Scientist: The target is an anti-sigma factor antagonist from Streptomycetaceae, with this sequence: MFSDTDSITLTDVVQTQGCAMLRVAGKLDVSTEQQLQEHAGTLVDAGHHHLVLDLTALAFCDSRGLNCLLSLNWLCQRFNGELLLAAVGNRVLQMLALTGTQHVFRCYPTPGAALAAVPPEHRPVWPPTG

The starting design is a nanobody: QVQLQESGGGLVQAGGSLRLSCTTSGFTFGTYSISWFRQAPGEEREFVGAIYIGVSLTDYADSVKGRFTISRDNAKNTFYLQMNSLKTEDTAVYYCAKSSRYFPGGAIEYIKYWGQGTQVTVSS

The two are predicted to dock like this:
Amino acid sequence: MFSDTDSITLTDVVQTQGCAMLRVAGKLDVSTEQQLQEHAGTLVDAGHHHLVLDLTALAFCDSRGLNCLLSLNWLCQRFNGELLLAAVGNRVLQMLALTGTQHVFRCYPTPGAALAAVPPEHRPVWPPTG
Amino acid sequence: QVQLQESGGGLVQAGGSLRLSCTTSGFTFGTYSISWFRQAPGEEREFVGAIYIGVSLTDYADSVKGRFTISRDNAKNTFYLQMNSLKTEDTAVYYCAKSSRYFPGGAIEYIKYWGQGTQVTVSS
Repeated sequence: MFSDTDSITLTDVVQTQGCAMLRVAGKLDVSTEQQLQEHAGTLVDAGHHHLVLDLTALAFCDSRGLNCLLSLNWLCQRFNGELLLAAVGNRVLQMLALTGTQHVFRCYPTPGAALAAVPPEHRPVWPPTG
Repeated sequence: QVQLQESGGGLVQAGGSLRLSCTTSGFTFGTYSISWFRQAPGEEREFVGAIYIGVSLTDYADSVKGRFTISRDNAKNTFYLQMNSLKTEDTAVYYCAKSSRYFPGGAIEYIKYWGQGTQVTVSS
């Protein structure tokens, strides 16, 4: 049994017709980026053009992972929406700063703050009841 | 092992139409993009359009919007570029290309696989 240190876990947290929040946990790199691209692409194609990524549990993101986020940002914008990043950890924030891309992304300290920035007509109820 | 082969080029009169094909092999299904580029003599390769697999999205260079259409044959790994209302400035070698990522058209540095090209010549 080999160890899978290149895993990513994607969890659909909340959706409206125009918005989806996706929790991304683990590592975002060359071995996992396609999984995120496929999942996020499906959400955007289904009408969730405002995509919130909850990065609370994202432990690692390298330059390939960053390129995936840039690609998704472009994709959301192409569908007249946007990518919103919530709870970006300090290590990932430093990667954004070192690459000069921190201004490309809309970053928020919490999932709730990110969702509040989604246009009201697409904004899900938050926090979820129950 | 991924291979792309263009066909369907030729000589066509201005105002005419032509359909190019890009036959692919070695592909697995998933998310990727198929792009068309063109290159006139002495010029750099120019983005023409792209189809993004896994989402319902096509994109085109401004110079060809409304005249060119990209489509896919679901029974085969074949992609088409339908070119209508052709102009002499459309004369070029046309290439199809594949990337495993979604990127804006013209992001040529992300293209991993290229076809050999097919000549399109539009006469006045």

How does it sit on the target?

Colleague: Both the structures and the changes in binding are computed by a model rather than measured. Numbering runs sequentially along each chain, with no antibody scheme.

All three binding loops lie against a helical surface. In CDR1, T31 hydrogen-bonds to the target's Q34 and Q37. CDR2 covers the target's D45, W74, L75 and F79, and its D59 forms a salt bridge with target R78. CDR3, from S100 to P104, spans the target's E33, Q37, N67, S71, W74 and L75. This design is our first reference, and any variant that improves on the reference replaces it.

Scientist: The first trial makes Y102W and Y110F in CDR3. What do those tyrosines touch, and what happens?

Colleague: Y102 rests against the target's Q37, W74 and L75, with backbone hydrogen bonds to Q37 and S71, while Y110 only grazes target N67. The variant is predicted to bind much more tightly and becomes the reference. W102 keeps both bonds and trades contact with W74 for target G41, while F110 stays peripheral. The larger ring may fill the space beside a glycine, though the two edits aren't separated.

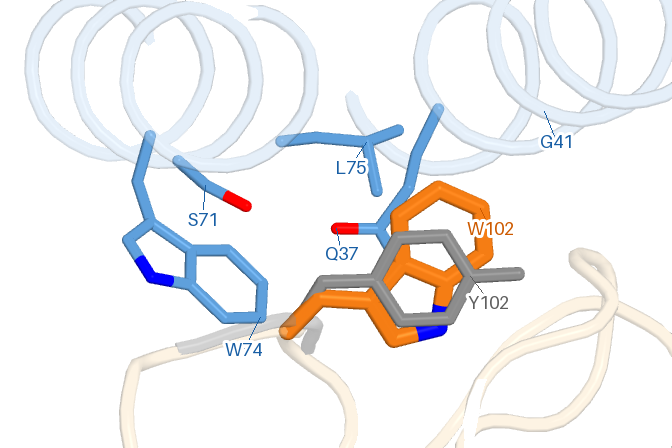
Y102W, with the old side chain gray, the new one orange, and target Q37, G41, S71, W74 and L75 blue. Throughout, dashed lines are the polar contacts of just the one model drawn; the text goes by what most predictions agree on, which may be fewer bonds.

Scientist: What about W102Q, replacing the ring that lies against the target's Q37, G41 and L75?

Colleague: That is predicted to impair binding severely, and no reliable bound arrangement emerges. Flexible, polar glutamine probably cannot stand in for a broad aromatic surface. W102 stays.

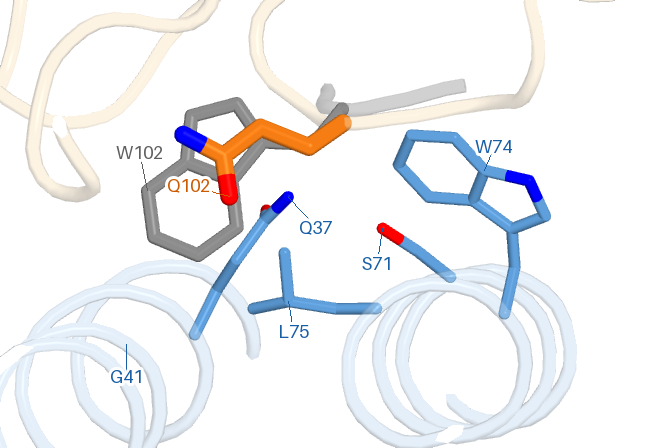
W102Q among target Q37, G41, S71, W74 and L75.

Scientist: Suppose W102T comes with V55I and S56K in CDR2?

Colleague: V55 shares the target's G41 and L75 with W102, and S56 hydrogen-bonds to target D45. This combination is predicted to bind far more weakly and is dropped. Lysine near an aspartate might look attractive, but there is no dependable structure to show a pairing or to apportion blame.

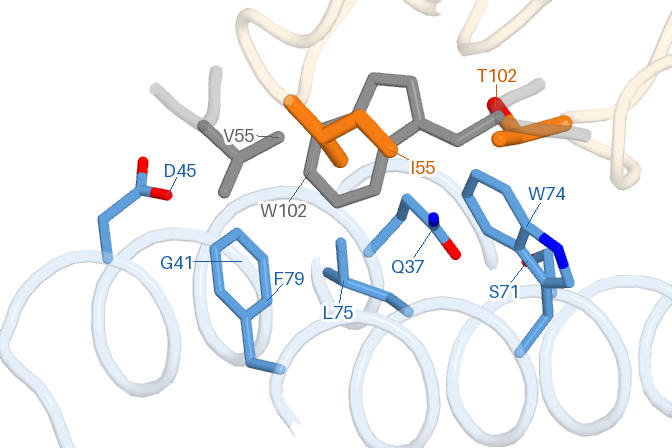
W102T and V55I near target Q37, G41, D45, L75 and F79.

Scientist: And T31S with Y52P?

Colleague: T31 bonds to the target's Q34 and Q37 and touches E38, while Y52 in CDR2 leans on target W74. The pair is predicted to impair binding greatly, so the reference stands. The new contacts are uncertain. Serine keeps a hydroxyl but loses a methyl, while proline removes the aromatic ring and could distort the loop.

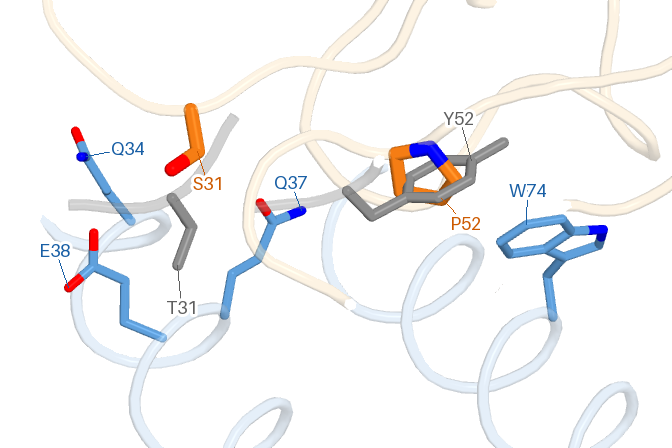
T31S and Y52P with target Q34, Q37, E38 and W74.

Scientist: Take those positions as T31H and Y52L, and add R101N in CDR3.

Colleague: R101 forms a salt bridge with the target's E33 and touches N67 and S71, but lies near the like charge of target R64. The variant is predicted to bind much more weakly and is set aside. Its placement is unresolved, and with three contact sites altered, any of them could be responsible.

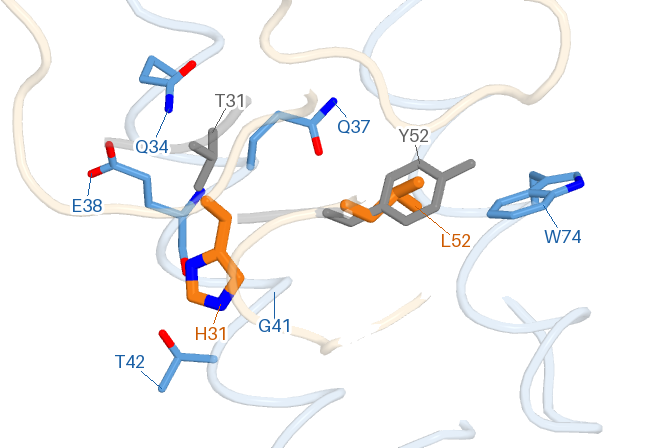
T31H and Y52L beside target Q34, Q37, E38 and W74.

Scientist: What does W102T do alone, at that spot against the target's Q37, G41 and L75?

Colleague: It is predicted to impair binding heavily, leaving no trustworthy pose, so tryptophan remains. Threonine is probably too small to span those residues. This edit could by itself account for the loss seen with V55I and S56K, whose own effects remain unknown.

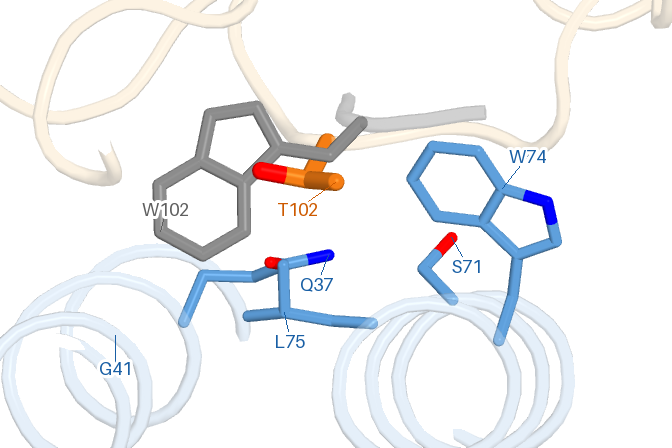
W102T amid target Q37, G41, S71, W74 and L75.

Scientist: And Y52G, where the tyrosine meets target W74?

Colleague: The glycine variant is predicted to bind far more weakly, and Y52 is kept. The complex cannot be placed with confidence. Removing the side chain presumably costs aromatic packing and may also loosen CDR2.

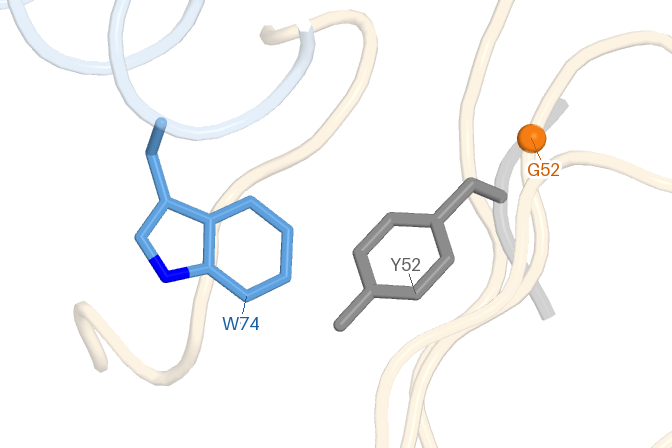
Y52G next to target W74.

Scientist: T31N swaps one polar residue for another where the binder bonds to the target's Q34 and Q37. How does it fare?

Colleague: It is predicted to impair binding sharply and isn't kept. N31 still touches Q37, but the hydrogen bonds are gone, and the binder's S100 and W102 also lose their backbone bonds to Q37. Threonine seems to support a network shared by two loops.

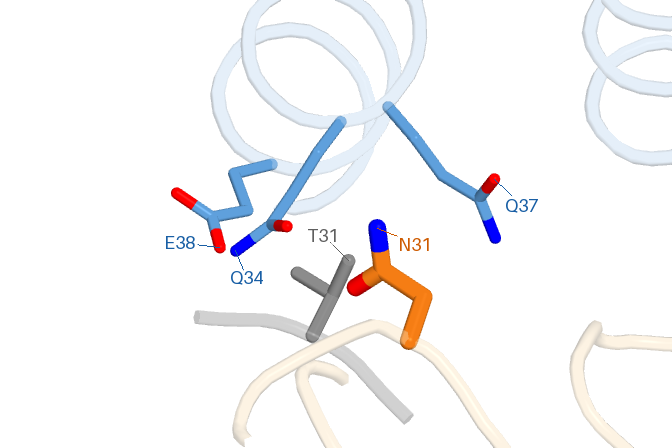
T31N with target Q34, Q37 and E38.

Scientist: What about S56H, L57Q and P104W together?

Colleague: S56 bonds to target D45, L57 lies against the target's W74, R78 and F79, and P104 in CDR3 also meets W74. This design is predicted to bind much more weakly, so the reference holds. No clear pose emerges. Lost hydrogen bonds, lost nonpolar packing and crowding are all plausible causes.

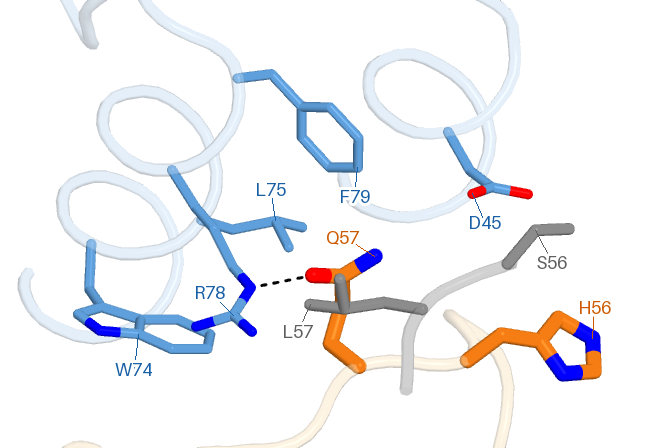
L57Q and S56H near target D45, W74, L75, R78 and F79.

Scientist: Now R101Y. The arginine pairs with target E33 and sits close to target R64.

Colleague: Tyrosine is predicted to improve binding, giving a new reference. Y101 hydrogen-bonds to E33 and the backbone of R64, and fits against the target's E33, N67, C68 and S71. Relief of charge repulsion and broader packing probably outweigh the lost salt bridge. Meanwhile, W102 gains contact with target L72 but loses its backbone bond to Q37.

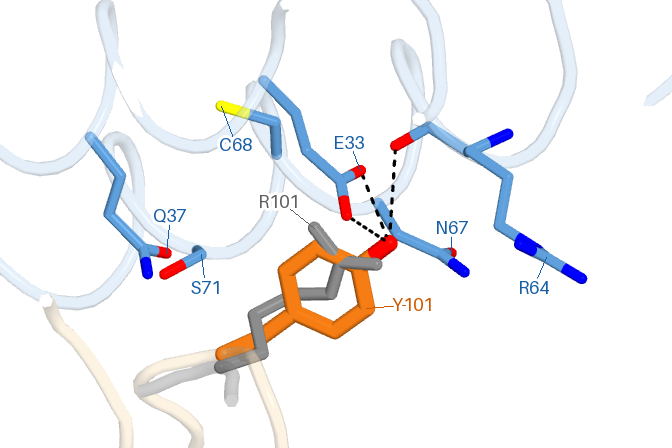
R101Y among target E33, R64, N67, C68 and S71.

Scientist: From there, what do Y101L, F110Y and K112D do in CDR3?

Colleague: Y101 has the contacts just described, F110 now rests on target N67, and K112 has no lasting contact. The variant is predicted to bind more tightly, and all three edits enter the reference. L101 touches the target's E33, N67 and C68 without hydrogen bonds, Y110 skims N67, and D112 finds no steady partner. W102 gives up L72 and recovers its bond to Q37, while V55 gains contact with the target's G41 and F79. The loops may settle better, but no single edit can take the credit.

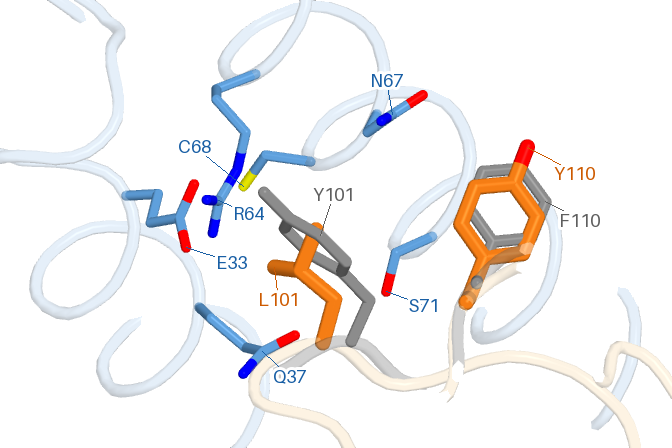
Y101L and F110Y with target E33, R64, N67 and C68.

Scientist: How about S100R, L101Y and F103P?

Colleague: S100 bonds to the target's Q37 and R64, L101 touches E33, N67 and C68, and F103 covers the target's N67, L70 and S71. Together the edits are predicted to impair binding greatly and are discarded. R100 pairs with E33 but approaches positive R64, and Y101 bonds to both. P103 only brushes the target's S71 and W74, and W102 loses its bond to Q37. The new polar contacts apparently cannot make up for those losses.

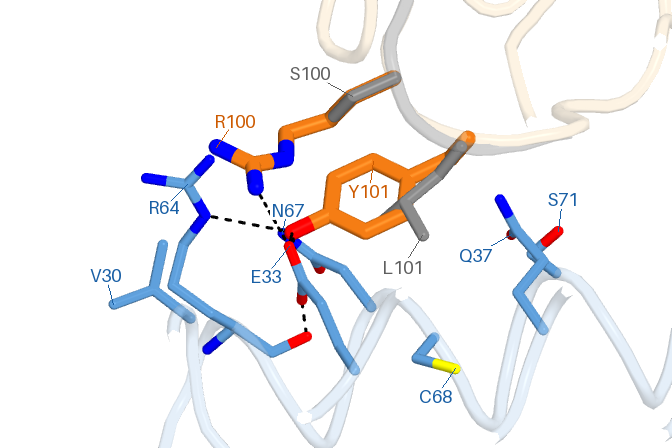
L101Y and S100R near target V30, E33, Q37, R64 and N67.

Scientist: And S100R alone, replacing the serine that bonds to target Q37 and R64?

Colleague: It is predicted to leave binding about the same, so serine stays. R100 keeps the backbone bond to Q37, adds one hydrogen bond to the backbone of target V30 and forms a salt bridge with target E33. Repulsion from R64, in place of a hydrogen bond, may cancel those gains.

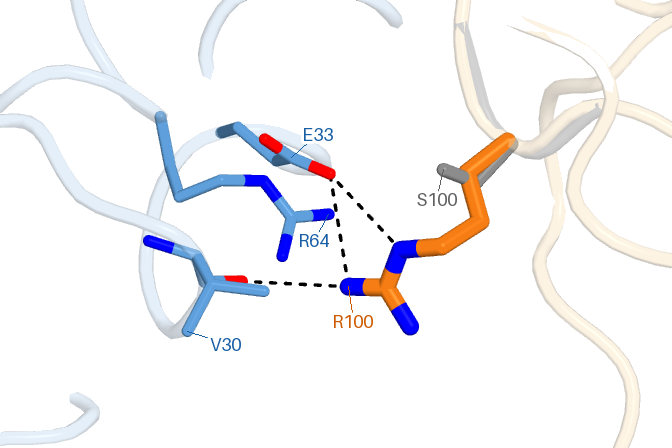
S100R beside target V30, E33 and R64.

Scientist: What if L101Y comes with F103A, changing two residues that touch target N67?

Colleague: That variant is predicted to bind more weakly and isn't carried forward. Y101 again bonds to the target's E33 and R64, but A103 scarcely reaches target W74, and W102 loses its bond to Q37. The missing phenyl ring is a likely cause, though tyrosine may contribute.

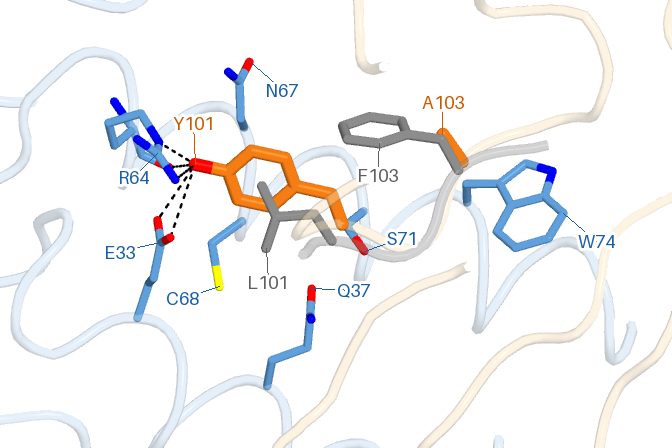
L101Y and F103A with target E33, R64, N67, S71 and W74.

Scientist: How does W102Q fare in this reference, where tryptophan still meets the target's Q37, G41 and L75?

Colleague: Again it is predicted to impair binding severely, with no credible pose, and W102 is retained. The changes nearby seem not to have eased the need for a large ring.

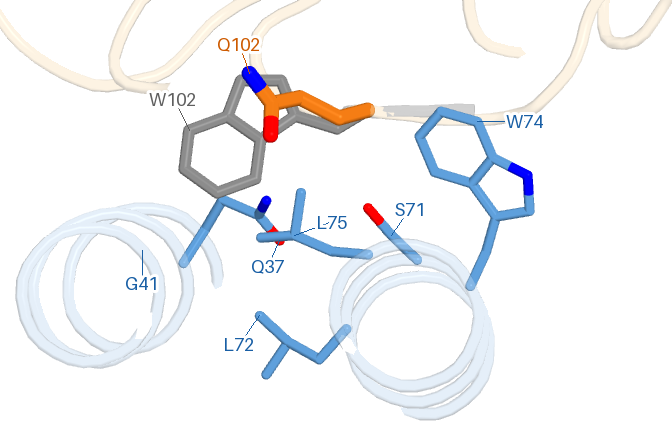
W102Q among target Q37, G41, S71, L72, W74 and L75.

Scientist: And F103I, at the contact with the target's N67, L70 and S71?

Colleague: The isoleucine variant is predicted to bind more weakly, so F103 stays. I103 loses all three contacts and just grazes target W74. Despite gains elsewhere, including a bond from S100 to target E33, being hydrophobic seems insufficient here without the ring's reach and flat shape.

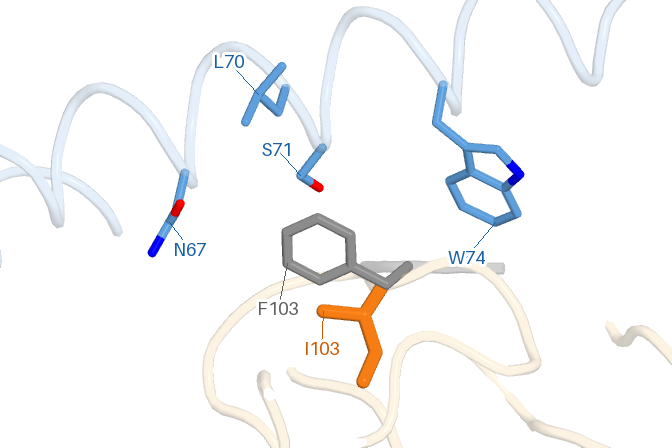
F103I near target N67, L70, S71 and W74.

Scientist: Which design comes out best overall?

Colleague: The one differing from the start by R101L, Y102W and K112D, with position 110 back to tyrosine. It is predicted to bind much more tightly than the start, and its interface is modelled with confidence. Its sequence is: QVQLQESGGGLVQAGGSLRLSCTTSGFTFGTYSISWFRQAPGEEREFVGAIYIGVSLTDYADSVKGRFTISRDNAKNTFYLQMNSLKTEDTAVYYCAKSSLWFPGGAIEYIDYWGQGTQVTVSS

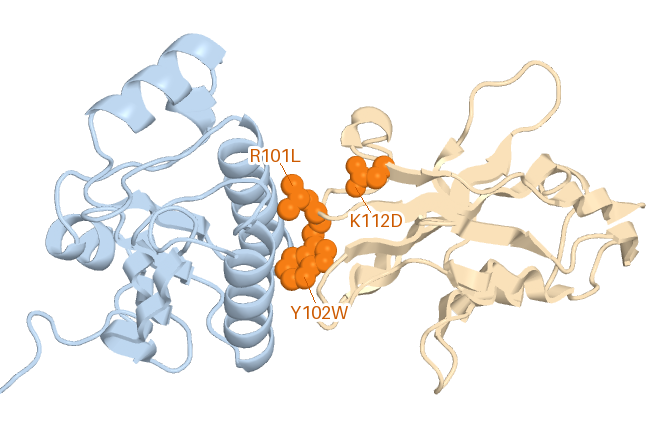
The whole final complex, with the target pale blue, the binder pale orange and the side chains that differ from the start as orange spheres.

Scientist: So what does this target want from a binder?

Colleague: The predictions favor aromatic packing on its helices: binder W102 against the target's Q37, G41 and L75, F103 over N67, L70 and S71, and Y52 on W74. They also favor threonine at binder position 31, within the hydrogen-bond network around target Q34 and Q37, and an uncharged, fairly bulky residue such as leucine or tyrosine at 101.

In CDR2, the best design keeps nonpolar V55 and L57 by target F79, S56 bonded to target D45 and D59 paired with target R78, though no trial isolates these.

The predictions argue against smaller or nonaromatic replacements at 52, 102 and 103, and against asparagine at 31. Arginine at 100 or 101 offers no predicted advantage, probably because reaching the target's E33 also brings it close to R64.